Translation initiation factor IF-3 from Chitinophagaceae poses a mixed chemical problem. The site addressed here runs from a group of strands and loops to a lysine-rich helix, and its nonpolar side chains lie among charged ones. A binder must cover the former without stranding the latter away from water.

Target sequence: MTAPQNPGGGFSRPPGNNPRPPFSGPRRDGFRGKLPPRKEPEHRINNLIRSPQVRLVGDNVEVGIYSIQEAIRLSQEQGLDLVEISPNVDPPVCKIIDYNKFLYDKKKKEKEKKRKNF

Starting binder, a 76-residue minibinder: GPGEEDEEDEIEIRILRSIISNLRNMEASLFNAIAELKREGSSRSEEIIEIIYIILALIAAMIFDLRFELDVLEAP

Modelled complex:
């Protein structure tokens, strides 16, 4: 017996569109498929960094290898974030910067560029 | 006008992309150098390998700053 009920109406009643065939879908979203629609951070920061050691660079640190706990402590002492800028090196390379300000400044400059282009 | 600003942005974008590409090529050469030094296995080679890792970290920091500028210029 087939399952007669497609998802409620619906195959997605909602917007009423109809879905496209997901042919490429064979690759299906095997993971939950519930990826949030919100943006993912571009860099791992602070407790999201998974390596037990990192290499710090920047003007506000002594360049070298630190445990993740010590690197986080240094960032907290400065009121900043530990940001993983290169995960592909072992140990990963990190900087201590204000990540929210970094993102804010980038968006602000992007908006200013768009205004000049009008 | 806007055409002039677009042309300047295109030149800057090409330059930044070129610099980042050169830095990526340096990374590849440095990783190759590490592989050769590891085959030697001497204590002097190990010291040089650590210097190379420091250089790679500095290159990563430079690419990080340059990508910020490039992302601003390429924003739609």

The starting binder lays its second helix along this site. Each step applies several swaps to the parent, the best design so far. All structures and outcomes below come from modelling, and none has been checked by experiment.

## Step 1: E5Q, Y53R, L56I

Binder Glu5 grazes target Lys116 and Asn117, Tyr53 grazes target Arg55, Val89 and Asp90, and Leu56 has no stable partner. According to the prediction, the swaps make the binder better at holding the target, and they are carried forward. Gln5 and Arg53 remain marginal, but Ile56 packs against target Val89, a nonpolar contact that may explain the gain.

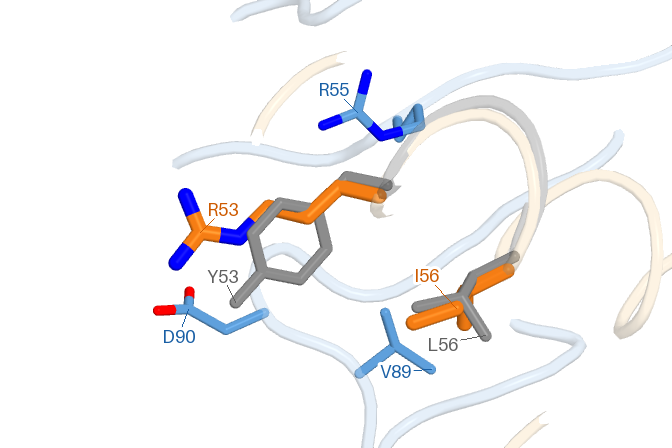
Y53R and L56I near target Arg55, Val89 and Asp90, with old side chains gray, new ones orange and target residues blue. In every panel, a dashed line is a polar contact in that particular model; the text goes by what most predictions agree on, which may be fewer bonds.

## Step 2: F31V, F68K

Binder Phe31 brushes target Val89, while Phe68 rests on target Phe102, Asp105, Lys106 and Lys109. The predicted effect on binding is strongly unfavorable. Val31 loses touch, Lys68 retains only Phe102, and binder Pro76 loses its backbone hydrogen bond to target Lys114. A positive charge probably serves poorly where a ring lay against lysines.

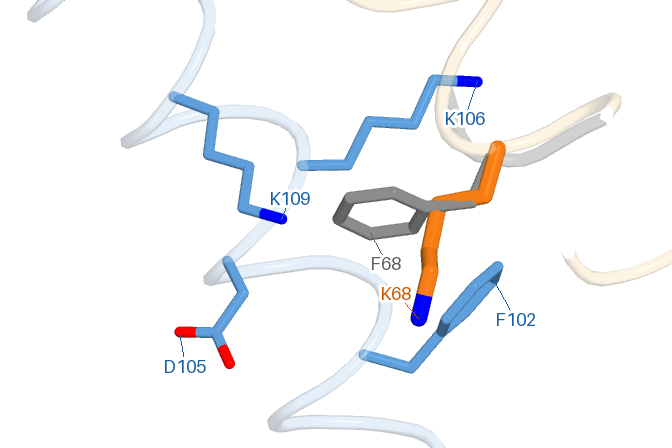
F68K beside target Phe102, Asp105, Lys106 and Lys109.

## Step 3: A57L, F68W

Binder Ala57 sits against target Arg55 and Val93, and Phe68 against the target helix. The binder carrying both swaps falls far short of the parent in modelled binding. No reliable pose emerges, so crowding by either larger side chain is only a conjecture.

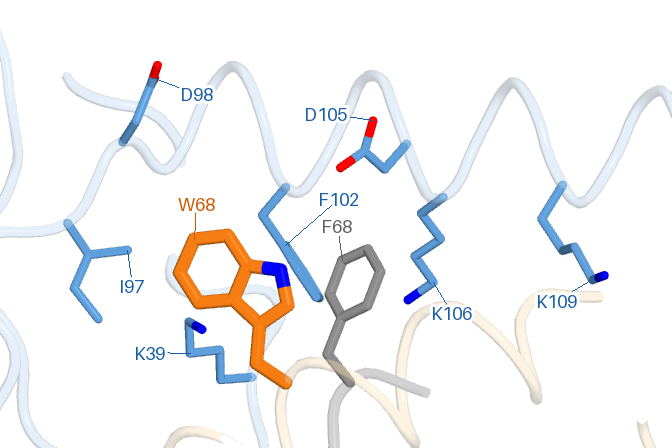
F68W near target Phe102, Asp105, Lys106 and Lys109.

## Step 4: F31M, E50H

Binder Phe31 lightly touches target Val89, and Glu50 forms a salt bridge with target Arg55. Against the parent, this pair likely loses on predicted binding. Neither new residue holds a contact, and the bridge from binder Asp65 to target Lys95 also disappears. Lost charge pairing is a plausible cause.

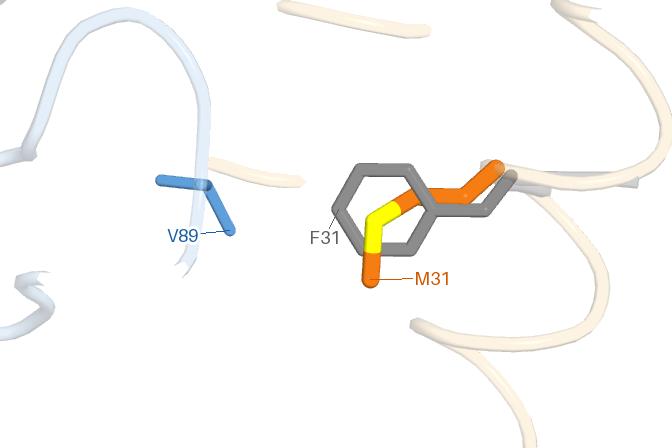
F31M near target Val89.

## Step 5: E50Q, D65E, L73M

Binder Glu50 and Asp65 pair with target Arg55 and Lys95, respectively, and Leu73 makes a backbone hydrogen bond to target Lys113. In this mutant, predicted binding is diminished. Glu65 keeps its bridge, Met73 trades the hydrogen bond for packing, and neutral Gln50 only skims Arg55. The charge at position 50 again seems to matter, although it is not changed alone.

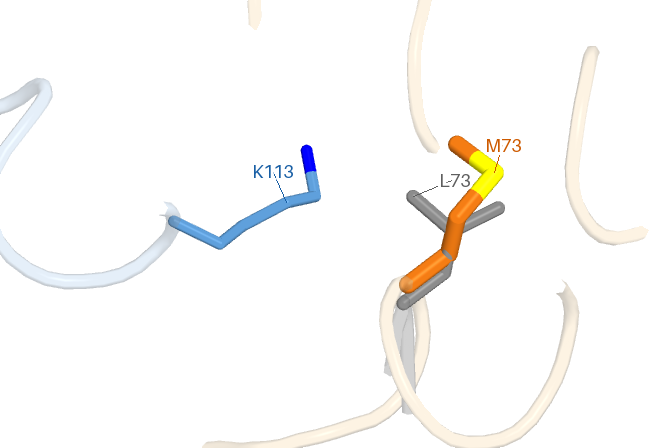
L73M beside target Lys113.

## Step 6: D6Y, E50Y, V72Y

Binder Asp6 grazes target Asn117, Glu50 bridges to target Arg55, and Val72 leans on target Lys109. Under these swaps, predicted affinity drops sharply. The model cannot place the binder with confidence, leaving it unclear whether lost charge or added bulk is responsible.

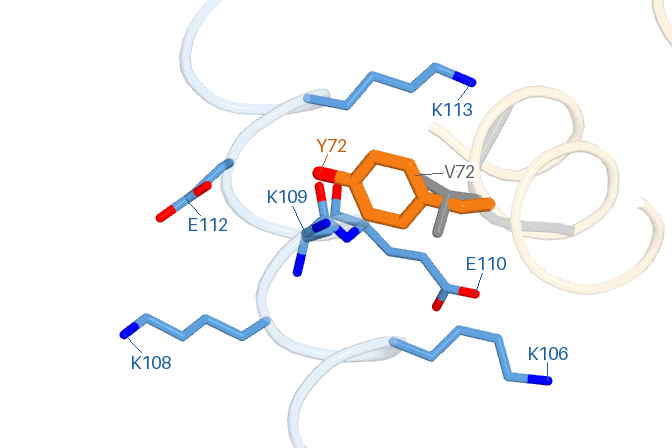
V72Y, overlaid on the parent's pose, near target Lys106, Lys109, Glu110 and Lys113.

## Step 7: A61S, D71E

Binder Ala61 just reaches target Val57 and Ile85, while Asp71 pairs with target Lys106 near the like-charged target Glu42. The prediction is that the swaps make the binder worse at holding the target. Glu71 keeps both relationships. Ser61 packs on Val57 and hydrogen-bonds to target Lys95, which loses its contact with binder Phe64. A hydroxyl may be ill suited to these largely nonpolar surroundings.

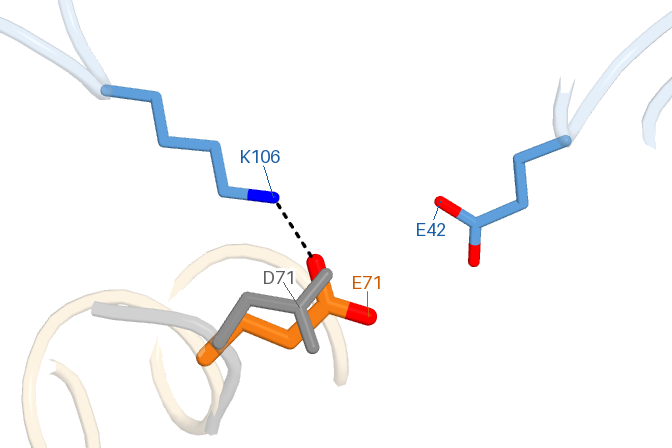
D71E near target Glu42 and Lys106.

## Step 8: F31Q, A57D

Binder Phe31 has only its glancing contact with target Val89, and Ala57 lies against target Arg55 and Val93. The computed effect on binding is favorable, and this variant becomes the parent. Gln31 packs on target Val89 and Asp90 and hydrogen-bonds to the Asp90 backbone. Asp57 bridges to Arg55 and touches target Val57, while binder Glu27 gains Val89 and a hydrogen bond to target Ser86. These well-matched polar contacts apparently outweigh the loss of the Asp65 bridge to target Lys95 and the approach of binder Arg53 to the like-charged Arg55.

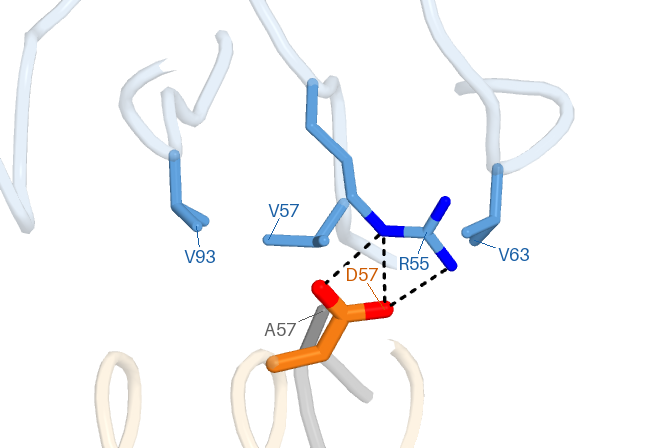
A57D among target Arg55, Val57, Val63 and Val93.

## Step 9: I54N, A61L

Binder Ile54 and Ala61 make only faint contact with target Arg55 and Ile85, respectively. The binder carrying these swaps is expected to outperform the parent in binding, and both are kept. Asn54 hydrogen-bonds to Arg55, and Leu61 packs against target Val57, Ile85 and Lys95. Either could help: the amide suits the arginine, and leucine seems to fill space that alanine left open.

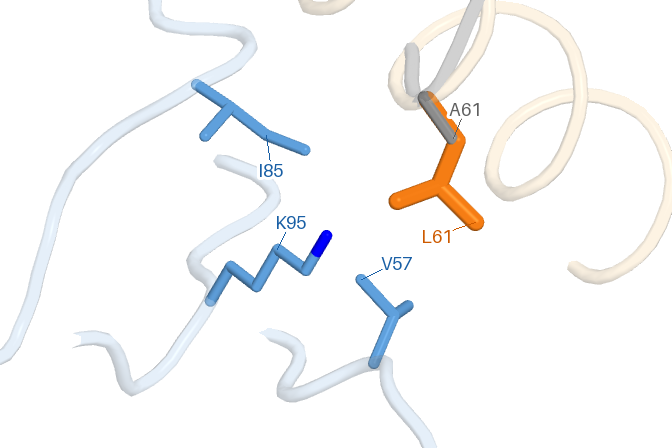
A61L against target Val57, Ile85 and Lys95.

## Step 10: R53N, D57W

Binder Arg53 now lies against target Arg55 and Ile65 and hydrogen-bonds to the target's Asp90 backbone. Binder Asp57 bridges to Arg55 and touches target Val57. Against the parent, the pair likely loses heavily on computed binding. No dependable pose is found. Tryptophan cannot supply the salt bridge and may not fit, though Asn53 could contribute too.

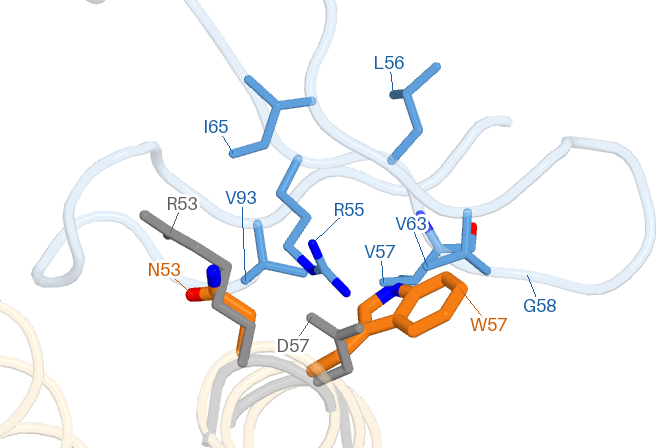
D57W and R53N, overlaid on the parent's pose, near target Arg55, Val57, Ile65 and Val93.

## Step 11: E27F, R67H

Binder Glu27 hydrogen-bonds to target Ser86 and packs on target Val89, whereas Arg67 has no lasting contact. Modelled binding is reduced in this mutant. Phe27 keeps Val89 but cannot make the hydrogen bond. Since His67 also stays clear of the target, that lost bond is the likelier cause.

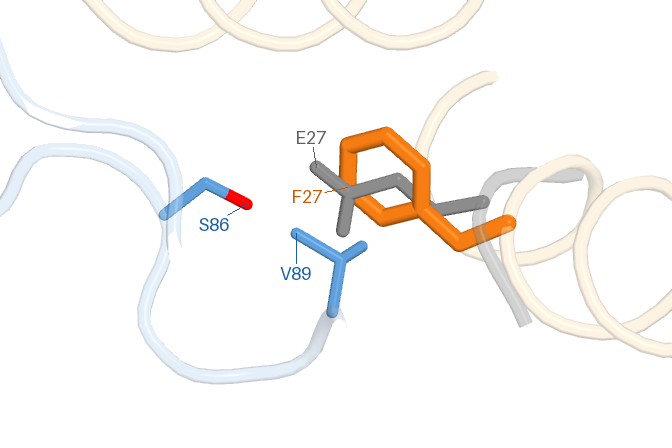
E27F beside target Ser86 and Val89.

## Step 12: R53W, R67K

Binder Arg53 contacts target Arg55, Ile65 and Asp90, and Arg67 is unengaged. Under these swaps, predicted affinity holds roughly steady, and the parent stays. Trp53 spreads over target Arg55, Val89, Asp90 and Pro91, and Lys67 grazes target Glu42. Broader packing and relief of charge repulsion may offset the losses: binder Glu50 and Asn54 no longer bond to Arg55, and Leu61 leaves target Ile85.

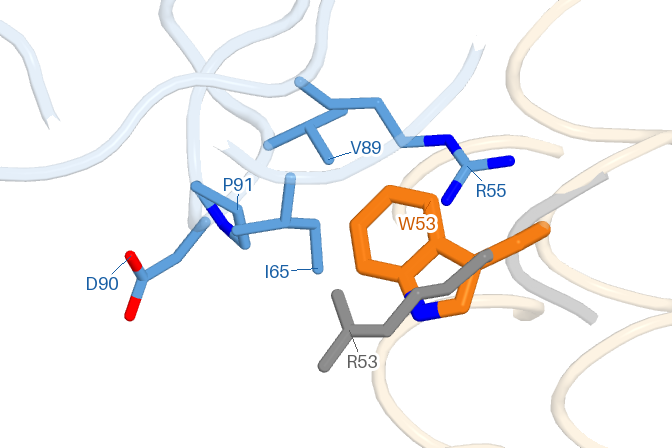
R53W among target Arg55, Ile65, Val89, Asp90 and Pro91.

## Step 13: A60I, R67I

Binder Ala60 nestles against target Ile85 and Val93, while Arg67 has no regular partner. According to the model, the swaps weaken the binder's hold. Ile67 remains unengaged and Ile60 adds target Ser86, but binder Glu27 and Gln31 lose their hydrogen bonds, and Glu27 leaves target Val89. Bulk at position 60 may push the first helix away.

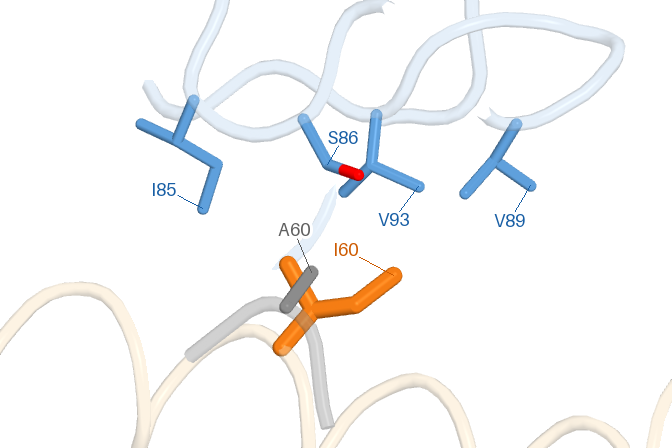
A60I near target Ile85, Ser86, Val89 and Val93.

## Step 14: D9E, F64S, A75N

Binder Asp9 pairs with target Lys113, Phe64 packs among target His43, Ile85, Ile97 and Phe102, and Ala75 touches target Glu110. The predicted effect on binding is severely unfavorable. The pose becomes uncertain. Removing the ring from its hydrophobic seat is the most plausible cause, though it is not isolated.

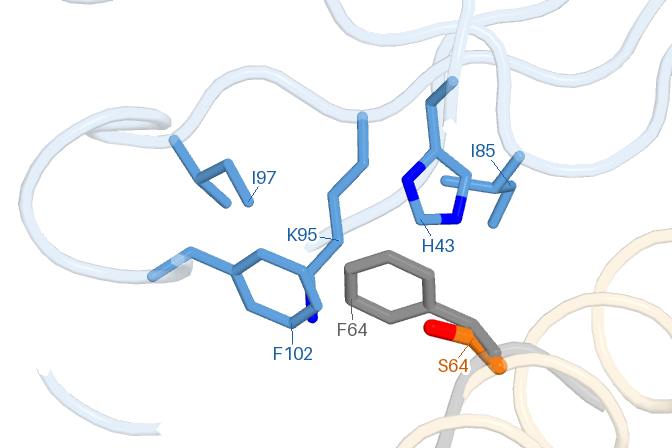
F64S, overlaid on the parent's pose, among target His43, Ile85, Lys95, Ile97 and Phe102.

## Step 15: D57W, F68Y, D71H

Binder Asp57 and Asp71 bridge to target Arg55 and Lys106, respectively, and Phe68 lies on the target helix. The binder with these swaps is predicted to bind far less well than the parent. It has no credible pose. Removing both acids could suffice, so little can be inferred about Tyr68.

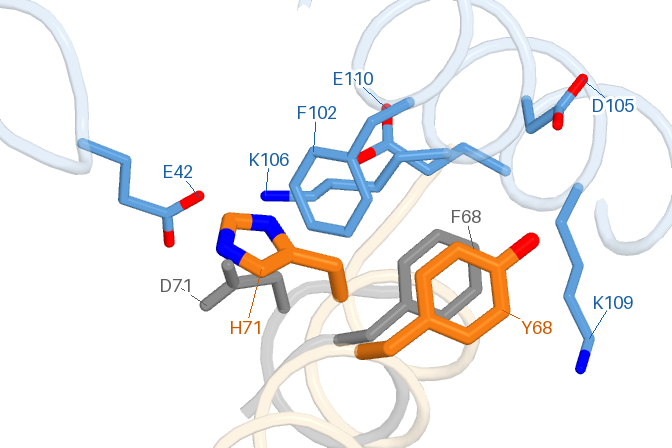
F68Y and D71H, overlaid on the parent's pose, near target Phe102, Asp105, Lys106 and Lys109.

## Step 16: D71E, V72Q

Binder Asp71 packs and pairs with target Lys106, and Val72 rests on target Lys109 and Glu110. Against the parent, this variant likely loses by a wide margin in predicted binding. Glu71 keeps the bridge without the packing, Gln72 retains only Lys109, and binder Glu69 loses its bridge to that lysine. The longer side chains may loosen the fit, but these modest changes do not fully explain so large a drop.

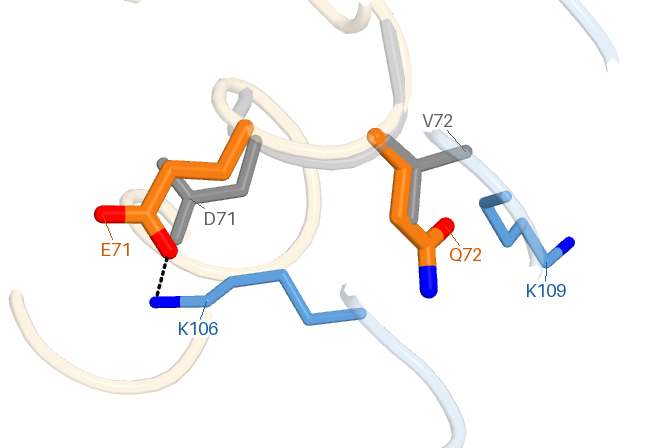
V72Q and D71E near target Lys106 and Lys109, with the parent overlaid on the new pose.

## What the target asks of a binder

The best design is that of step 9, which carries E5Q, F31Q, Y53R, I54N, L56I, A57D and A61L. It has a confidently modelled interface and is predicted to bind far better than the starting binder.

Final sequence: GPGEQDEEDEIEIRILRSIISNLRNMEASLQNAIAELKREGSSRSEEIIEIIRNIIDLIALMIFDLRFELDVLEAP

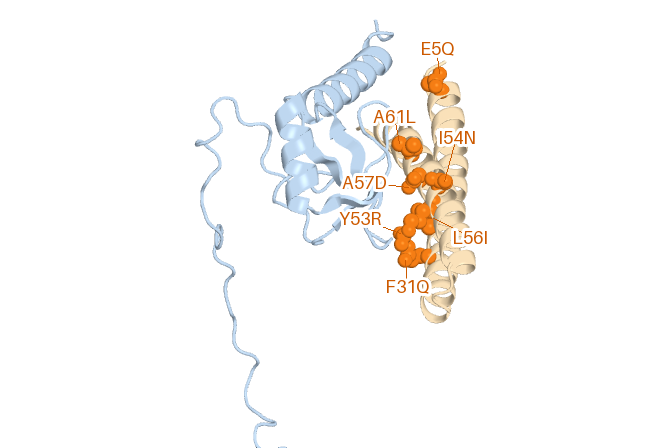
The final complex, with the target pale blue, the binder pale orange and side chains that differ from the start as orange spheres.

The predictions favor a nonpolar center: binder Leu61 against target Val57 and Ile85, Phe64 against target Ile85, Ile97 and Phe102, and Phe68 along the target helix, with a small alanine at position 60. Around target Arg55, they favor acids at binder positions 50 and 57 and an amide at 54, while position 53 appears to accept arginine or tryptophan. The target's Ser86 to Asp90 stretch suits hydrogen-bonding Glu27 and Gln31 alongside nonpolar Ile56, and its helix suits the compact Asp71 and Val72.

Because the swaps come in groups, these assignments remain inferences. The predictions argue against replacing either central phenylalanine, removing the acids facing target Arg55, or adding bulk at binder positions 57, 60, 71 and 72.